Scientist: The target is a glutaredoxin-like domain from Pseudomonadota: MMKVDPAIDLVVYGREACHLCEQMVQALKQHQSRLSFDFQVIDIDTDSQLVSRYNDKVPVLMSLSGQKEICRYYLDTSALDDYLASFR

The starting antibody Fv, numbered sequentially along each chain, is: VH: EVQLVESGGGLVRPGRSLRLSCTVSGFRIRRSSMSWVRQAPGKGLEWISFIRVIVGGETKEYAASVKGRFTISRDDSKNIAYLQMNSLKTEDTAVYYCTRIRLTWVSPDSGGEIYVWGQGTTVTVSS VL: DIQMTQSPSSLSASVGDRVTITCRTSQDISKDLAWYQQKPGKAPKLLIFDASLLQTGVPSRFSGSGSGTVFTLTISSLQPEDFAAYYCQQYRSSSLTFGQGTRLEIK

Predicted complex (target, then binder):
């Protein structure tokens, strides 16, 4: 994957009816109150390549521009904050 | 600190056009989904439009009451969102709020909650 | 569009009271519902998202519950600063809609 600066950089690979996915999204929404960032959730079930890669391993918080996993299963706020600080 | 400051409101005659601007600070608009909500005098809140940021671009949604007349846009380099309002009607009289919306799912069928609001700018459409 | 109906449209209450506002939806929206507070002359602010989750910085006396088509906002012990208008908003659909609002006044 080429390094790009996409409009959406932070994504959660997740799926519907996924308790851990709901928890990570909730934590991200709360963390947005402290720091200025955006994220979106990509439903892996809409893309067979994503299912192949992440099927039983969601949720995963990814940086698309860095092609980097920030954390999975539970939000690691230290890892996220460190990543966000690297853009300063 | 995150701030949204609307401008461009005023008094206009029916049938004319007006462009509202929303100057943002504290975040990059190119990475953020934005919305406009209005409130007529003494009335409740009415959602108007949002721009959804997606990988590789954006999509736009409009309330039926303004579709075909209003256009949401943004200028990423200036960090400004816009609402172009054409063919204005007296029922478009309202305070217009620029907002930051959390469009969590990429699905085009889903919406989101509004978590940052500007102060609003007043548009009055009157003869 | 998904219709949103709040009840009551207005109510009077005293400081310390428990207040409940209901939002009913014309179709199942799962938990995709937010509550907003708007004080006179001010922009709204987010109180509750995803039906029951408290936005950071909102006092814990505010709570939300519900799923499907009936949702409630509860203020457990009313404070003077809580006199305001309250709106529910659904975001299950990309065509967002708000309830008509509930005005909470001091007795």

Colleague: The structures and binding outcomes here are predictions, with no measurements behind them.

Scientist: Would VH Ser33→Arg/VH Arg102→Phe/VL Asp50→Arg help or hurt the interaction with the target?

Colleague: Hurt, badly, in the prediction. VH Ser33 only grazes the target, but VH Arg102 hydrogen-bonds to target Gln32 and the Lys29 backbone, and VL Asp50 forms a salt bridge with that lysine. The mutant has no reliable placement. Reversing the charge beside target Lys29 is a plausible cause, though not an isolated one.

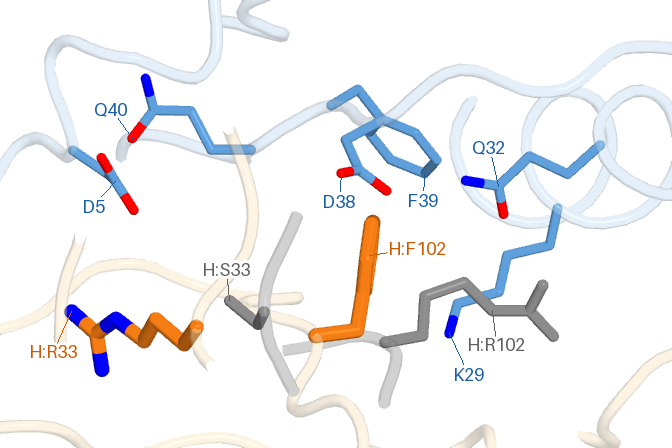
VH Arg102→Phe/Ser33→Arg near target Lys29, Gln32 and Asp38, with old side chains gray, new ones orange and target residues blue. Dashes in these pictures mark polar contacts in a single prediction; the description keeps to bonds found in a majority of the models.

Scientist: Would the VH Tyr115→Phe mutant be a stronger or a weaker candidate?

Colleague: Much weaker, the prediction suggests. The tyrosine rests against target Gln32, and with phenylalanine no dependable complex emerges. Only a hydroxyl is removed, so that packing contact hardly explains the size of the loss.

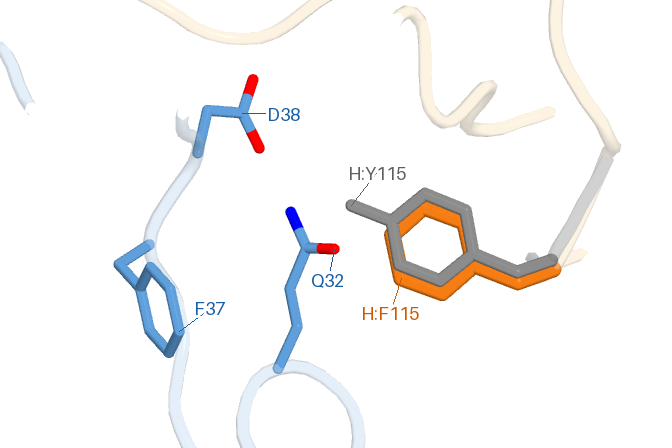
VH Tyr115→Phe with target Gln32, Phe37 and Asp38.

Scientist: What happens to binding when the antibody carries VH Val106→Tyr?

Colleague: Predicted binding deteriorates sharply. This CDR-H3 valine lies against target Gln40 and Ile42 while its backbone pairs with that of target Val41. The mutant's position is uncertain; a bulky ring may not fit where the backbones come so close.

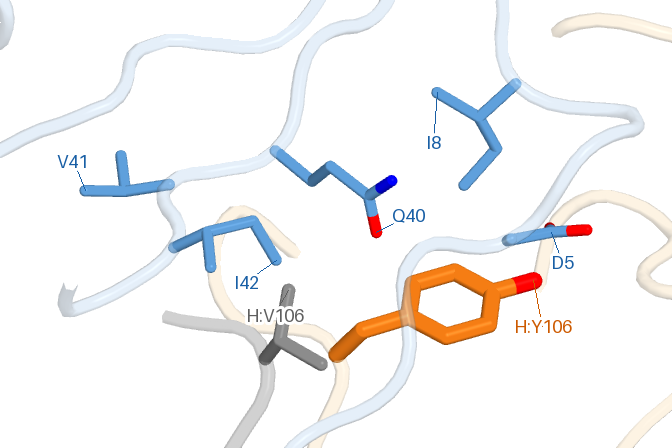
VH Val106→Tyr with target Gln40, Val41 and Ile42.

Scientist: Tell me what VH Arg31→Leu/VH Thr104→Ser/VH Val106→Leu/VL Leu53→Ile does to affinity.

Colleague: It lowers predicted affinity greatly. Leucine cannot keep VH Arg31's salt bridge to target Asp5. The other swaps reshape VH Thr104 and Val106, both paired with the target Val41 backbone, and VL Leu53, which touches target Gln26. No clear arrangement results, and the blame cannot be divided.

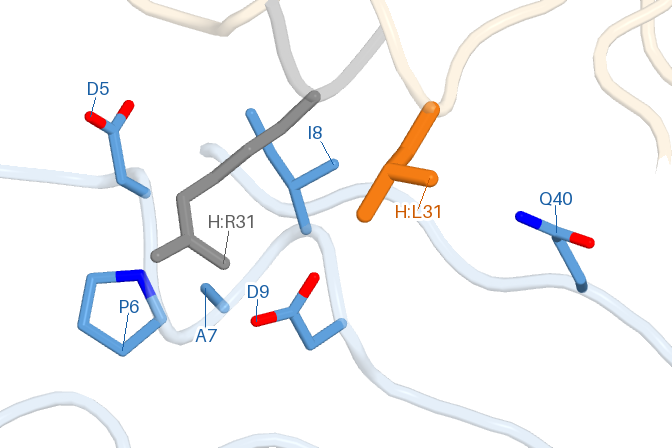
VH Arg31→Leu beside the target loop from Asp5 to Asp9.

Scientist: Would VH Arg31→Lys/Ser33→Asn/Glu113→Val help or hurt?

Colleague: Hurt considerably, as modelled, leaving no convincing complex. Lysine keeps the positive charge that faced target Asp5, and VH Ser33 has little contact to lose. Valine, however, cannot replace VH Glu113's salt bridge to target Lys29, making it a reasonable suspect.

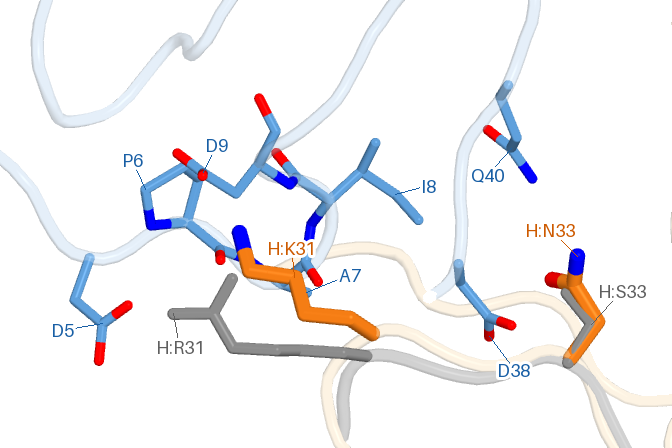
VH Arg31→Lys/Ser33→Asn overlaid on the earlier pose, near target Asp5, Asp38 and Gln40.

Scientist: Would VH Arg100→Tyr/VL Asp50→Arg/VL Thr56→Lys make a stronger or a weaker candidate?

Colleague: Far weaker, by prediction. VH Arg100 pairs with target Asp38 and bonds to the Phe37 backbone, VL Asp50 pairs with target Lys29, and VL Thr56 hydrogen-bonds to target Gln30. The mutant cannot be placed with confidence, perhaps because its charges no longer complement the target's.

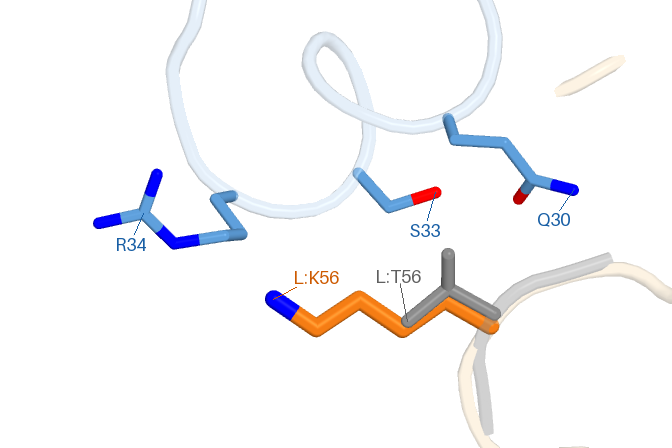
VL Thr56→Lys overlaid on the earlier pose, near target Gln30, Ser33 and Arg34.

Scientist: What happens with VH Arg30→Phe/VH Val55→Ile/VL Phe49→Tyr/VL Gln55→Tyr?

Colleague: Binding is expected to deteriorate greatly, with the new contacts unresolved. Phenylalanine gives up VH Arg30's salt bridge to target Asp5, while VH Val55 only brushes the target. VL Phe49 and Gln55 meet the target helix at Lys29, Gln30 and Ser33, where larger side chains might crowd it.

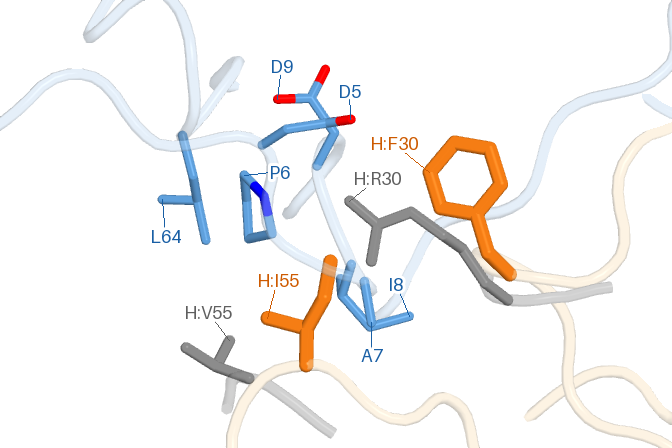
VH Arg30→Phe/Val55→Ile overlaid on the earlier pose, near target Asp5, Ile8 and Leu64.

Scientist: Tell me what VH Arg31→Tyr/Arg102→Glu/Val106→Gly/Glu113→Asp does to affinity.

Colleague: It lowers computed affinity steeply, and no trustworthy pose remains. The arginines contacting target Asp5 and Gln32 are gone, glycine offers target Ile42 no side chain, and aspartate has less reach toward target Lys29. VH Glu102 removes a like charge near that lysine, but any benefit is hidden in this combination.

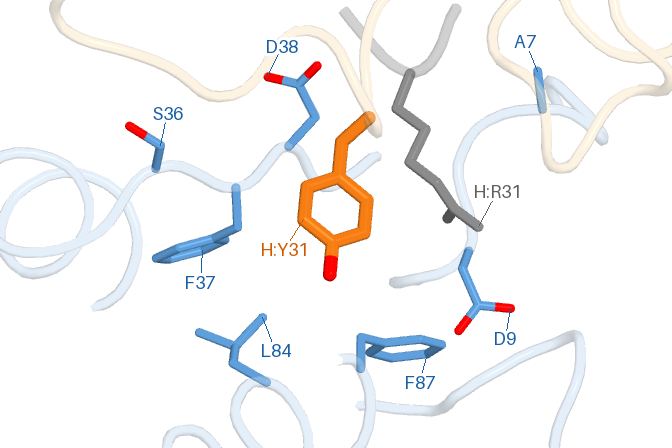
VH Arg31→Tyr with target Ala7, Asp9, Phe37 and Asp38.

Scientist: Would VH Leu103→Ser/VL Phe49→Gln/VL Leu53→His help or hurt?

Colleague: It is predicted to hurt a lot. VH Leu103 bonds through its backbone to target Gln40, while the VL pair covers target Gln26, Lys29 and Gln30. The mutant finds no settled position, possibly because even these polar target residues favor nonpolar packing along their carbon chains.

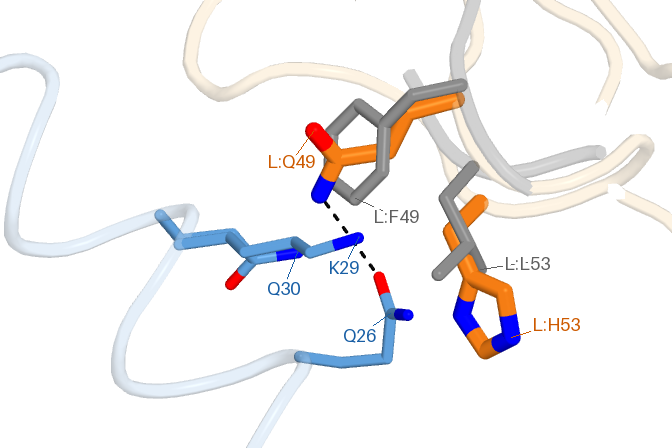
VL Phe49→Gln/Leu53→His with target Gln26, Lys29 and Gln30.

Scientist: Would VH Ser32→Gly/Val53→Glu/Trp105→Asp be stronger or weaker?

Colleague: Much weaker, it seems from the prediction. VH Ser32 hydrogen-bonds to target Asp38, the VH Val53 backbone to target Gln40, and VH Trp105 spreads across target Arg15, Val41 and Asp43. The new geometry is uncertain, but trading a broad ring for an acid near target Asp43 could cost packing and add repulsion.

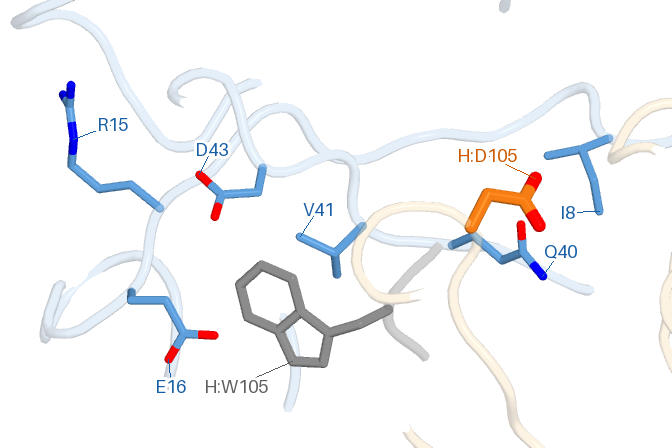
VH Trp105→Asp overlaid on the earlier pose, near target Arg15, Val41 and Asp43.

Scientist: What happens when the antibody carries VH Gly26→Asp/Val55→Ser/Thr104→Lys?

Colleague: Modelled binding deteriorates severely, with no credible complex. The VH Gly26 backbone bonds to target Ser36, VH Val55 is peripheral, and VH Thr104 nestles against target Lys29 and Val41. A long, positive lysine may suit that last spot poorly. The starting design remains the current lead.

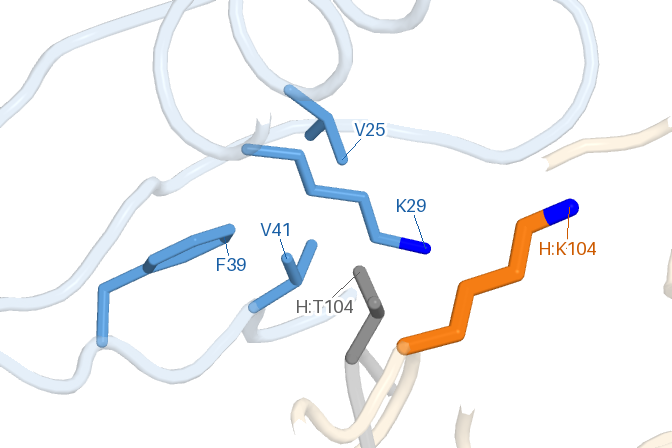
VH Thr104→Lys with target Val25, Lys29, Phe39 and Val41.

Scientist: Tell me what VL Asp32→Asn does to affinity.

Colleague: It raises predicted affinity, and this mutant becomes the current lead. The mutation removes a negative charge from CDR-L1 while keeping the shape. Neither residue touches the target consistently, so direct contacts do not explain the gain.

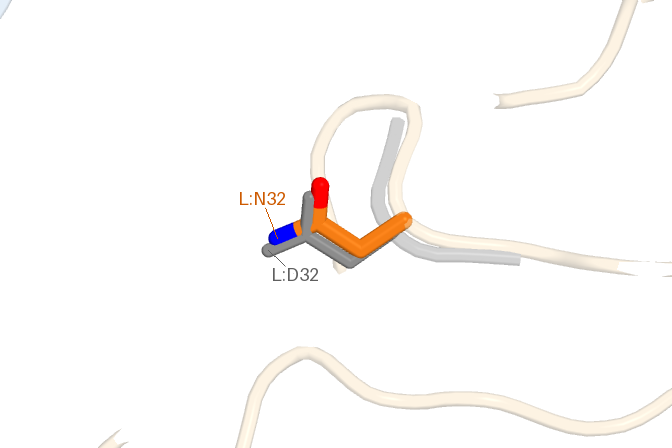
VL Asp32→Asn, with no target residue close enough to be drawn.

Scientist: On that lead, would VH Thr104→Ser help or hurt?

Colleague: Hurt markedly, the prediction says. Threonine fits against target Lys29, Phe39 and Val41 and pairs with the Val41 backbone; serine merely skims that valine. The pose shifts, VH Trp105 leaves target Asp43, and VH Val106 loses its packing on target Gln40 and its backbone bond to Val41. Threonine's methyl branch apparently helps hold the loop along the target strand.

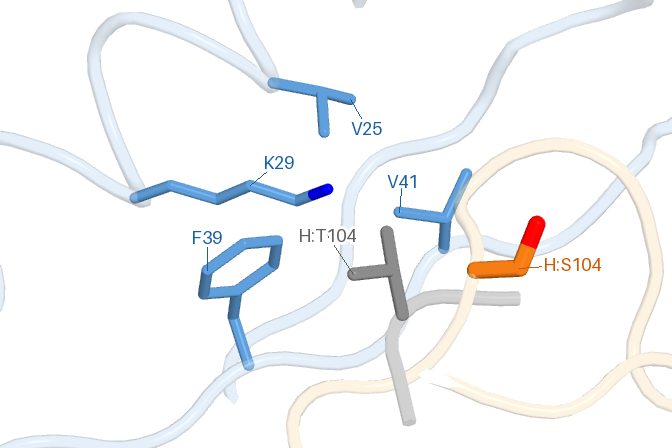
VH Thr104→Ser with target Val25, Lys29, Phe39 and Val41.

Scientist: Would VH Arg30→Met/Arg31→Gln/Val55→Ile/Arg102→Asp be a stronger or a weaker candidate?

Colleague: Far weaker, as computed, and without a reliable placement. In the current lead, VH Arg30 and Val55 make little or no contact, but VH Arg31 touches target Ile8 and pairs with Asp9, while VH Arg102 engages target Lys29 and Gln32. Losing those latter arginines may be the cost.

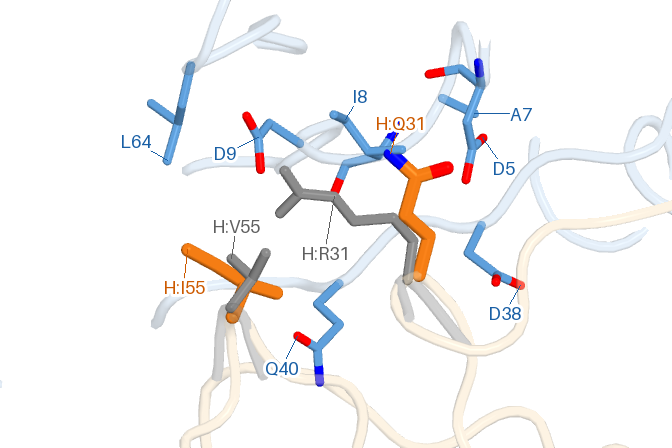
VH Arg31→Gln/Val55→Ile overlaid on the earlier pose, near target Ile8, Asp9 and Gln40.

Scientist: What happens to binding with VH Met34→Leu/Ile101→Leu/Leu103→Ile?

Colleague: Predicted binding improves greatly, so all three join VL Asn32 in the current lead. None of these positions has a steady contact in the preceding lead. Now the VH Ile103 backbone bonds to target Gln40, and VH Arg30 and Arg31 regain salt bridges to target Asp5, although VH Thr104 leaves target Phe39. Internal repacking may position the loops better, but no single mutation can be credited.

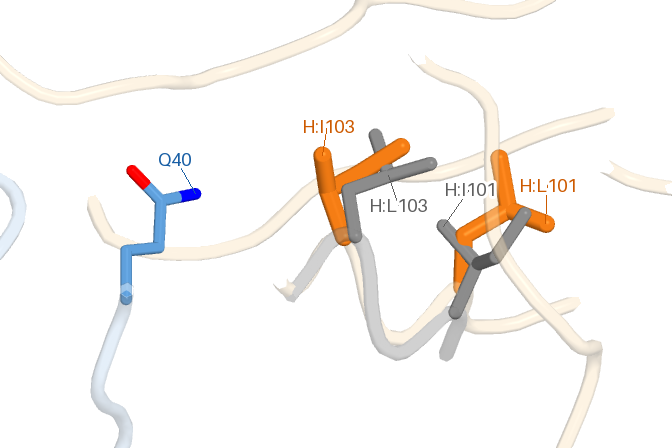
VH Leu103→Ile/Ile101→Leu with target Gln40.

Scientist: Tell me what VH Arg52→Lys/VL Leu53→Thr/VL Arg92→Lys/VL Ser95→Leu does to affinity.

Colleague: It raises modelled affinity, and all four are kept. VL Thr53 leans on target Gln26 as leucine did, and the other positions have no stable target contact before or after. The contacts leave this gain unexplained.

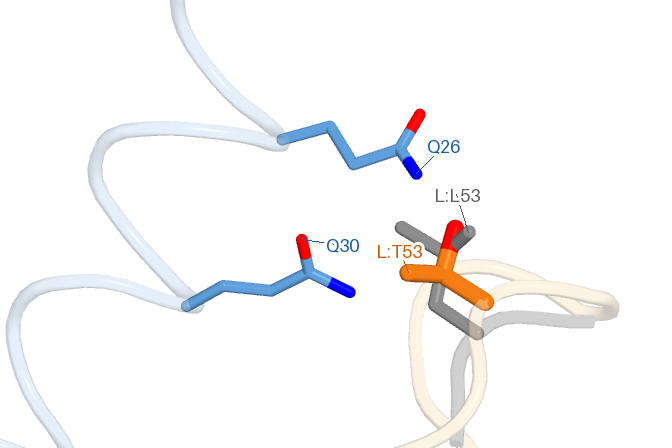
VL Leu53→Thr with target Gln26 and Gln30.

Scientist: Which design is best overall?

Colleague: That one, combining VH Met34→Leu/Arg52→Lys/Ile101→Leu/Leu103→Ile with VL Asp32→Asn/Leu53→Thr/Arg92→Lys/Ser95→Leu. It has a confidently modelled interface and is predicted to bind far better than the start: VH: EVQLVESGGGLVRPGRSLRLSCTVSGFRIRRSSLSWVRQAPGKGLEWISFIKVIVGGETKEYAASVKGRFTISRDDSKNIAYLQMNSLKTEDTAVYYCTRLRITWVSPDSGGEIYVWGQGTTVTVSS VL: DIQMTQSPSSLSASVGDRVTITCRTSQDISKNLAWYQQKPGKAPKLLIFDASTLQTGVPSRFSGSGSGTVFTLTISSLQPEDFAAYYCQQYKSSLLTFGQGTRLEIK

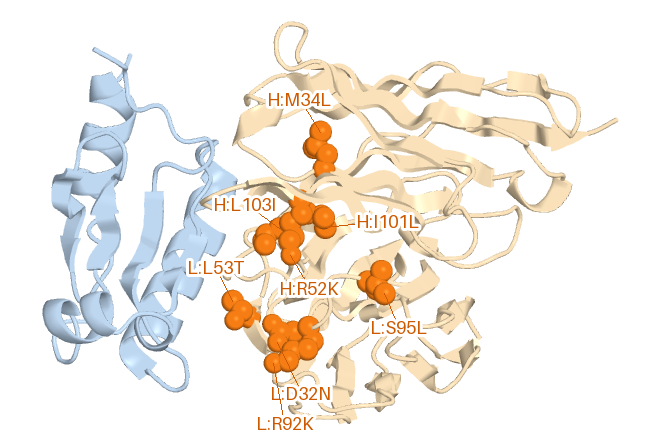
The whole final complex, with the target pale blue, the antibody pale orange and side chains that differ from the start as orange spheres.

Scientist: So what does this target want from a binder?

Colleague: The predictions favor a CDR-H3 whose backbone pairs with the target strand around Val41, with threonine at VH 104, a broad aromatic at VH 105 and a compact valine at VH 106. They also favor matching charges: VH Arg30 and Arg31 toward target Asp5, VH Arg100 toward target Asp38, and VH Glu113 and VL Asp50 around target Lys29, where VH Arg102 and VL Phe49 pack.

Single mutations argue against serine at VH 104, tyrosine at VH 106 and phenylalanine at VH 115. Breaking the charge pairs or replacing the tryptophan also looks unfavorable, though only combined mutations support that. The predicted gains come from mostly conservative changes beside or behind the main contacts.